The target is a DUF3368 domain-containing protein from Salinibacter ruber. Its binding site is a surface of helices and neighboring loops, engaged here by a nanobody (VHH). All structures and binding effects described are computed estimates that experiments would have to confirm.

Target sequence: MTVVCDTSPLLLLARADRLHLLCALYSTVVVPDDVLQEIRVQQDTPARDIQAYTEHPHVQRMEARDEMLREVEETMGAGERAAIAIARDLGADLVVLDDERGRKEARRHGLNVTGATGVLIEAKERALVSSMRSELDRLVEAGLWIDEGRPAGRPCDRVLREYGE

Starting nanobody sequence: EVQLVESGGGLVQPGGSLTLSCAASGFTISTATMAWYRQAPGKKRELVAGIGKYGTTDYMDSVKGRFTISRDNAKNSVYLQMNSLRAEDTAVYYCAAYAFTGVGFSIYWGQGTLVTVSS

A model of the two together, with the target as the first chain:
């Protein structure tokens, strides 16, 4: 299974000490050059971990072609646009995006979509993580935004209700 | 050649304690995620505890507060401290490594060590 990964899921998994989950779940992980440029600006431990991660045989670095980029909605981030363009160009099985606009645009292009929380759900189903609640809390601490809409709910409560925890 | 060798299993009474050890060779654990799995007779193998390269831990609910996973990168070893043991903790315990080697990413397994909790 080939996946194309955007900036937010990579940073979240790196901050949560869970970057290995991508290679444990997927045969090929594609990281767009625009995503790497966004990450390099950070110059912190998660950014260095991601750069080292892209040197592994499972991980491929790719530049989006201008022709494909022109078909993607222009008001979203460069990393998101590149991920969608590359996923279409490769016929990738999955694109990993967290932002709702990016996810909607990817679906408009006929792409299968997941996010950082979807990666954790798959990992749990494969016995690569044990506690969904703890892992989701860790992603929220790493910067995951979940629009819960309820005054008393934690950001991860919607995902936990869907998972049944 | 990658090897994981478990030790420290045995027979213990309910409420007792054991420390499992996993010595790794053929790679350095410092960049790997390490884990303990267990499998009881007639049951699926399950993840007991995991620890990332920066020490971030994950525990199954039934062992949280009783078990502690730790790593010692200098000794290339991972440990599972098991306290307040119960009969349902009886299983073969396996060390696992999620590691990149010269041939790519793999999950490596030890041979297992038996823990029996019985009065």
């Amino acid at each position: 299974m080939t996946v194309v990964c955007d900036t937010s899921p990579l940073l979240l998994l790196a901050r949560a000490d869970r970057l290995h989950l991508l290679c444990a779940l997927y045969s090929t992980v594609v990281v767009p050059d625009d995503v790497l440029q966004e990450i390099r600006v950070q110059q912190d431990t998660p950014a260095r971990d991601i750069q080292a991660y892209t040197e592994h045989p499972h991980v491929q670095r790719m530049e989006a072609r201008d022709e494909m980029l022109r078909e993607v909605e222009e008001t979203m981030g460069a990393g998101e646009r590149a991920a969608i363009a590359i996923a279409r160009d490769l016929g990738a099985d999955l694109v990993v995006l967290d932002d709702e606009r990016g996810r909607k645009e990817a679906r408009r292009h006929g792409l299968n979509v997941t996010g950082a929380t979807g990666v954790l759900i798959e990992a749990k189903e494969r016995a690569l993580v044990s506690s969904m609640r703890s892992e989701l809390d860790r992603l929220v601490e790493a910067g995951l935004w979940i629009d819960e809409g309820r005054p008393a709910g934690r950001p991860c409560d919607r995902v936990l209700r869907e998972y049944g925890e | 050649e990658v090897q994981l060798v478990e030790s420290g299993g045995g027979l213990v009474q309910p409420g007792g304690s054991l420390t499992l050890s996993c010595a790794a060779s053929g790679f350095t654990i410092s960049t790997a995620t390490m884990a303990w799995y267990r499998q009881a007779p007639g049951k699926k193998r399950e993840l007991v505890a995991g620890i990332g390269k920066y020490g971030t831990t994950d525990y199954m609910d039934s062992v949280k507060g009783r078990f502690t996973i730790s790593r010692d990168n200098a000794k290339n070893s991972v440990y599972l401290q098991m306290n307040s043991l119960r009969a349902e903790d009886t299983a073969v315990y396996y060390c696992a490594a999620y590691a990149f080697t010269g041939v790519g990413f793999s999950i490596y397994w030890g041979q297992g060590t038996l823990v029996t909790v019985s009065s």

Residues are numbered sequentially along each chain, not by an antibody scheme. In the starting design, the binder's CDR2 meets target D17, T45, D49, R138 and the loop from V129 to S131. CDR1 contacts target H20, while CDR3 lies against target H20, C23, A24, Y53, H56, H58 and L128. Binder framework residues Y37 and L47 reach the target loop from A127 to S130. Each mutant is built from, and compared with, the best binder so far, called the working design.

The K53D/Y54F mutant is predicted to bind the target far less readily than the starting design. Binder K53 originally forms a salt bridge with target D49, and binder Y54 hydrogen-bonds to the same carboxylate while resting against target D17, T45 and D49. The mutant has no reliable placement on the target, so its contacts are unknown. An aspartate would plausibly repel D49, and phenylalanine lacks the hydroxyl to bond with it, but the two effects cannot be separated.

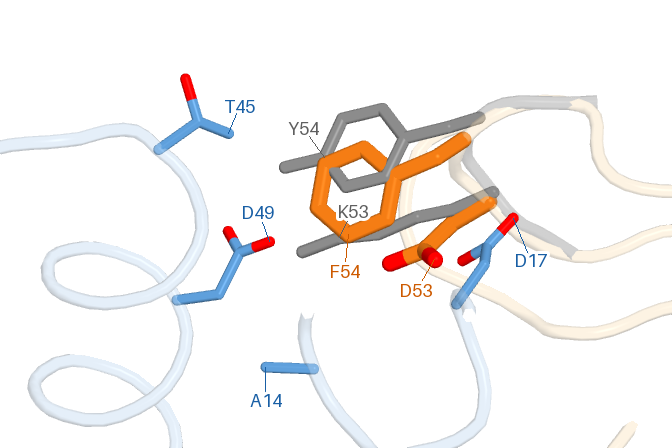
K53D/Y54F laid onto the earlier pose, with old side chains in gray, new ones in orange, and target A14, D17, T45 and D49 in blue. Dashes in these pictures mark polar contacts in a single prediction; a bond that most other predictions lack is treated as absent in the text.

With Y54K, the binder likely ranks below the working design. The lysine forms a salt bridge with target D49 and a hydrogen bond to the backbone of target A14, but gives up the tyrosine's contact with target T45. Binder K53 also loses its backbone hydrogen bond to target D17, and binder D58 loses contact with target V129. A complementary charge apparently does not make up for the broad aromatic surface, and the tyrosine stays.

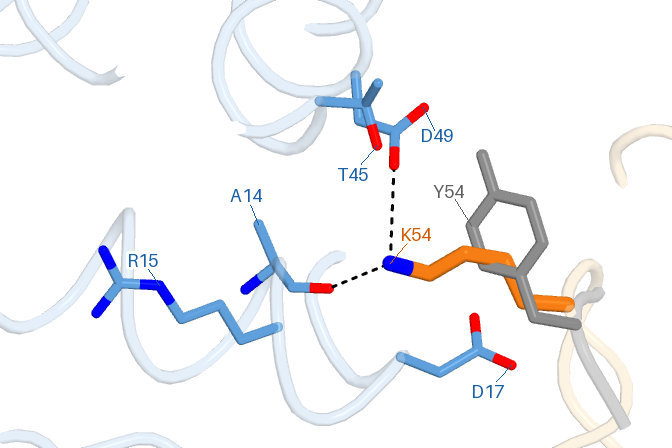
Y54K beside target A14, R15, D17, T45 and D49.

As a variant of the working design, F100A/F105Y is predicted to be a much weaker binder. Before the change, binder F100 lies against target C23, Y53 and H56, and binder F105 against target C23, A24 and H58. Afterward, the bound arrangement is too uncertain to interpret. Removing one ring and adding a polar hydroxyl to the other may disturb the packing of CDR3, although neither change can be blamed individually.

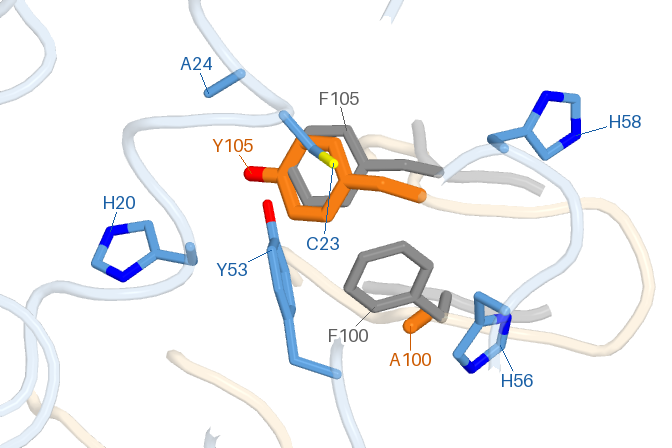
F100A/F105Y with target H20, C23, A24, Y53, H56 and H58.

It seems from the prediction that D58W binds the target far less strongly than the working design. Binder D58 sits against target V129 and S130 and hydrogen-bonds to the backbone of target S130 and S131. No dependable binding geometry emerges for the mutant. Tryptophan cannot accept hydrogen bonds as a carboxylate does, and its ring is probably too large to sit so close to this loop.

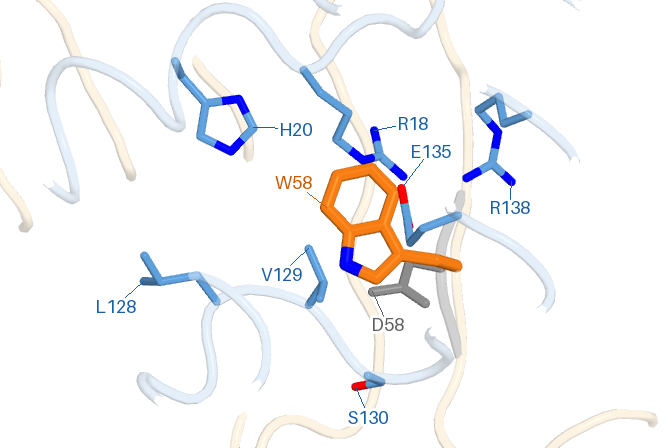
D58W laid onto the earlier pose, near target R18, L128, V129, S130, E135 and R138.

Versus the working design, G52R is expected to bind far worse. Binder G52 only grazes target D17 and R18, and the arginine mutant cannot be placed with confidence. Light contact need not mean spare room, since glycine may be what lets the neighboring CDR2 backbone approach target D17. A long cationic side chain could obstruct that approach and also repel target R18.

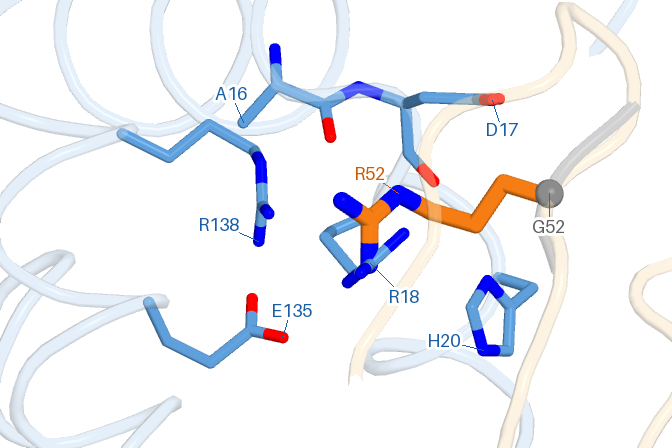
G52R laid onto the earlier pose, among target A16, D17, R18, H20, E135 and R138.

Carrying Y98F, the binder is now predicted to bind the target much more readily. Binder Y98 contacts target H20 and L128, and the phenylalanine keeps both while also reaching target A24. The only chemical difference is the hydroxyl, which has no hydrogen-bond partner on the target. Removing it probably avoids the cost of burying a polar group and lets the ring settle against the nonpolar alanine and leucine. Y98F enters the working design.

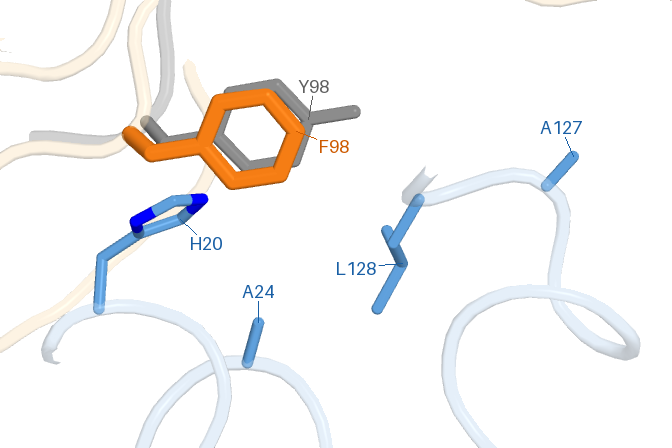
Y98F with target H20, A24, A127 and L128.

With V103E, the binder likely ranks alongside the working design. Neither valine nor glutamate makes a lasting contact with the target from this CDR3 position. That separation probably explains why exchanging a nonpolar side chain for a charged one matters so little. The valine is retained.

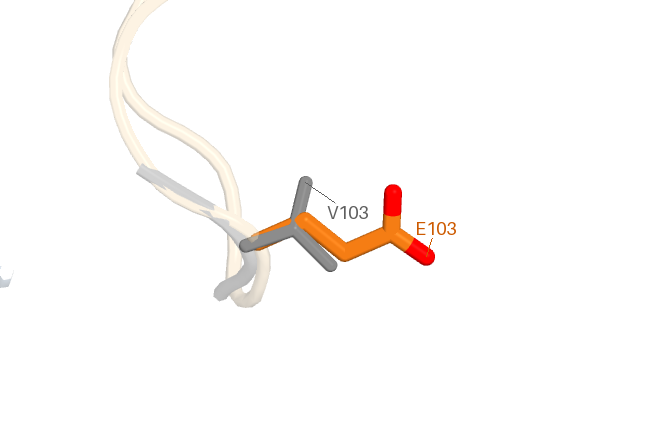
V103E, with no target residue close enough to be drawn.

As a variant of the working design, G52A is computed to be a far weaker binder. Glycine lightly brushes target D17 and R18, and alanine brushes only D17. Elsewhere, binder T33 loses its hydrogen bond to target H20, binder K53 its backbone bond to target D17, and binder L47 its contact with target L128. New salt bridges from binder D58 to target R18 and R138 do not compensate. Together with G52R, this suggests that even a methyl group disturbs the seating of CDR2, through crowding or altered backbone geometry.

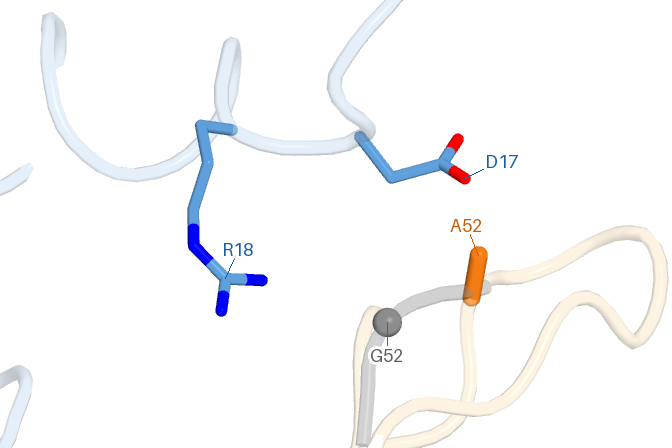
G52A next to target D17 and R18.

The Y54L/F100R mutant seems, as modelled, to bind much less strongly than the working design. It replaces the tyrosine that hydrogen-bonds to target D49 and the phenylalanine near target C23, Y53 and H56. The resulting complex is too uncertain for new contacts to be assigned. Leucine cannot supply the tyrosine's side-chain hydrogen bond, and arginine brings charge to a partly aromatic patch, so either change or both could be responsible.

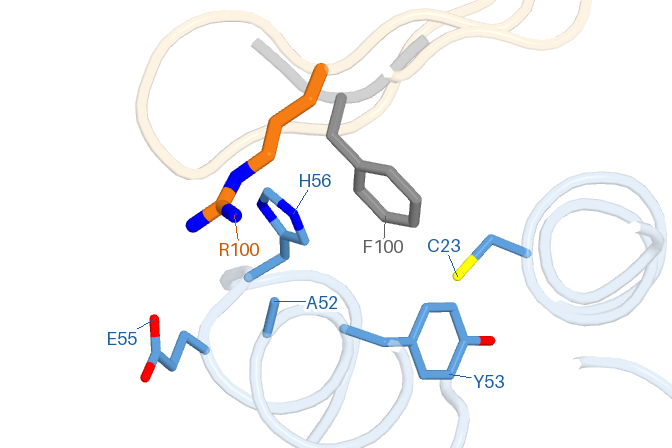
The F100R change laid onto the earlier pose, with target C23, A52, Y53, E55 and H56.

Versus the working design, F98V is predicted to bind far worse. Binder F98 spans target H20, A24 and L128, whereas valine reaches only H20. Binder F105 also loses its contact with target H58. Nonpolar character alone therefore appears insufficient at binder position 98, where the side chain seems to need the reach of a ring to cover the patch.

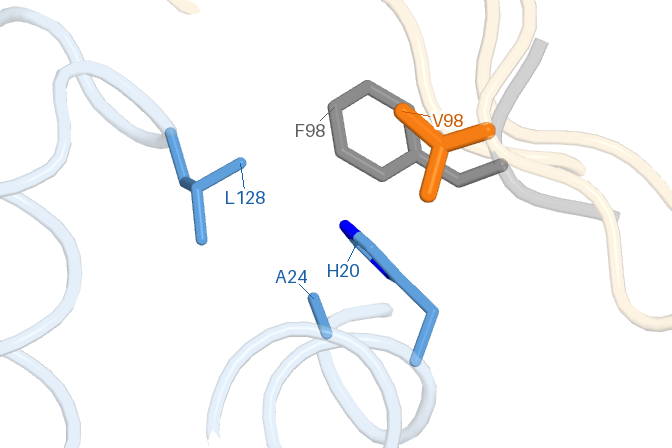
F98V facing target H20, A24 and L128.

Bearing T57L, the binder is now expected to bind the target more readily. Threonine and leucine both hydrogen-bond to target R138 through their backbone, an interaction that needs no particular side chain. The contacts are unchanged and do not explain the gain. T57L joins Y98F in the working design.

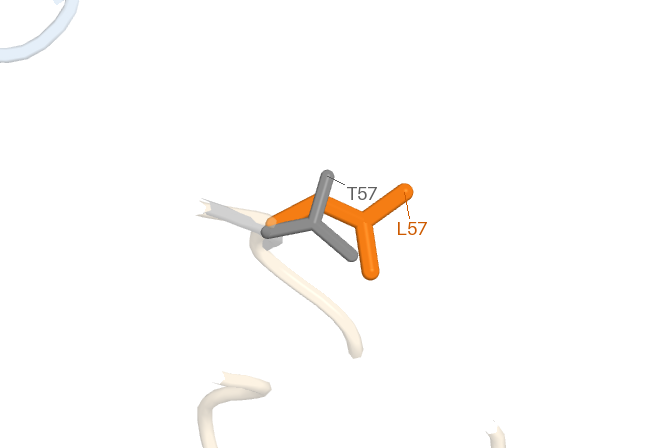
T57L, shown without target residues because none is near enough to be drawn.

With V103E on this updated background, the binder again likely ranks level with the working design. Binder position 103 stays out of steady contact with the target, whichever of the two side chains it carries. The repeated result supports the view that it contributes little to the interface, and the change is not kept.

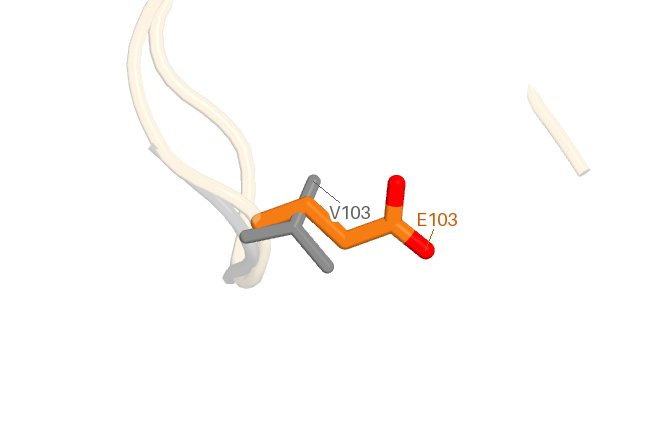
V103E, with no target residue within drawing distance.

As a variant of the working design, D58Q is predicted to be a much weaker binder. Binder D58 hydrogen-bonds to the backbone of target S130 and S131, despite lying near the like charge of target E135. Glutamine removes that charge conflict and bonds to the backbone and side chain of S130, but loses the S131 bond and the close packing against S130. Considered with D58W, this suggests that the fit of a short carboxylate to the loop outweighs the nearby repulsion.

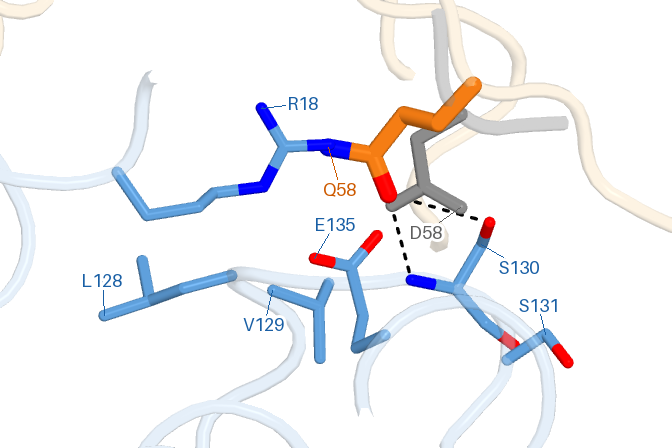
D58Q beside target R18, L128, V129, S130, S131 and E135.

It seems from the model that F105K/S106A binds the target more strongly than the working design. Binder F105 lies against target C23, A24 and H58 and makes a backbone hydrogen bond to H58, while binder S106 has no persistent contact. In the mutant, the lysine merely skims target H56, but the alanine meets target C23 and binder G104 takes over the backbone bond to H58. Binder K53 gains packing against target D49, and binder D58 gains a hydrogen bond to target S130. Meanwhile, binder L47 loses its contacts with S130, and binder F100 leaves C23. The pattern suggests a repositioning of CDR3, for which neither change can be credited alone. Both are carried forward.

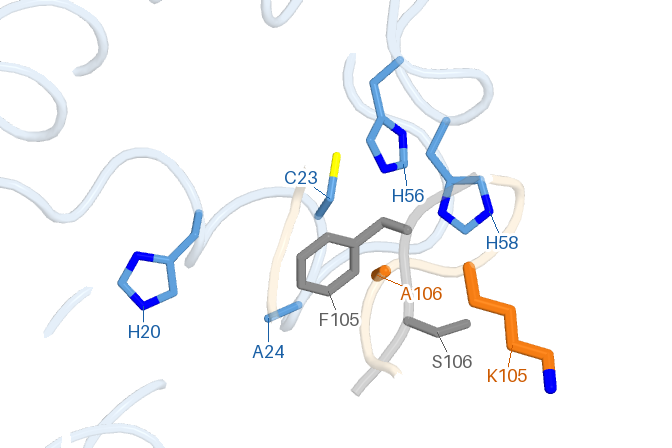
F105K/S106A with target H20, C23, A24, H56 and H58.

Versus the working design, T33Y is computed to bind worse. Binder T33 both touches and hydrogen-bonds to target H20, and tyrosine keeps the contact without the bond. Binder G55 and T56 also lose their backbone hydrogen bonds to target D17, while binder Y37 moves its hydrogen bond from the backbone of target A127 to that of L128. The larger side chain probably displaces the binder enough to loosen CDR2, and threonine is retained.

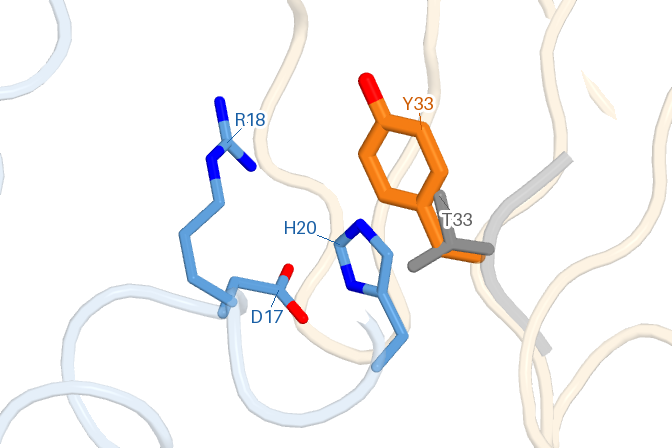
T33Y near target D17, R18 and H20.

Carrying G55K/F98L, the binder is predicted to bind the target far less readily than the working design. The backbone hydrogen bond from binder G55 to target D17 gives way to a marginal contact. Leucine at binder position 98 still meets target H20 and L128 but misses A24. Binder K53 also loses its packing against target D49, binder D58 a hydrogen bond to target S130, and binder A106 its contact with target C23. A distorted CDR2 turn and poorer coverage by leucine are both plausible causes, and neither change is kept.

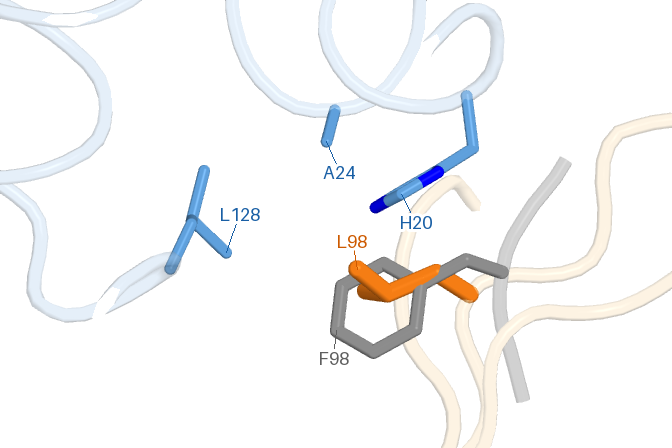
The F98L change with target H20, A24 and L128.

The best design in the series is Y98F/T57L/F105K/S106A. It is predicted to bind far better than the starting design, and its interface is modelled with confidence.

Final nanobody sequence: EVQLVESGGGLVQPGGSLTLSCAASGFTISTATMAWYRQAPGKKRELVAGIGKYGTLDYMDSVKGRFTISRDNAKNSVYLQMNSLRAEDTAVYYCAAFAFTGVGKAIYWGQGTLVTVSS

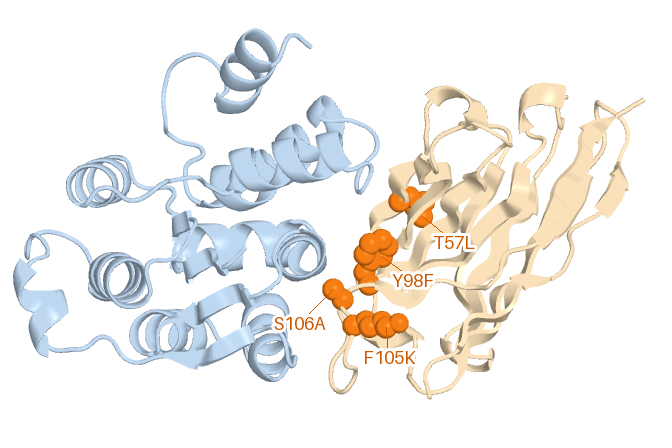
The whole final complex, with the target in pale blue, the binder in pale orange, and the side chains that differ from the start as orange spheres.

Against this target, the predictions favor a closely fitted polar CDR2 alongside nonpolar packing from CDR3. The binder backbone from K53 through T56 hydrogen-bonds to target D17, while the positive charge of binder K53 and the hydroxyl-bearing ring of binder Y54 complement target D49. Glycine is favored at binder position 52, and is the safer choice at 55, although that position is changed only in a pair. A small hydrogen-bonding threonine at binder position 33 suits target H20, and a short aspartate at 58 suits the target loop around S130, which binder Y37 and L47 also engage.

In CDR3, the clearest predicted preference is for phenylalanine at position 98, covering target H20, A24 and L128 without a hydroxyl. Binder K105 and A106 are favored together, with the alanine against target C23 and the binder G104 backbone bonded to target H58. Back in CDR2, leucine is favored at 57 for reasons the contacts do not reveal, while CDR3 position 103 accepts either valine or glutamate. The predictions argue against added bulk at binder positions 33, 52 and 58, and against losing the ring at 54 or 98. They also suggest that gaining a salt bridge or relieving a charge repulsion is a poor trade when it costs the close fit to this site.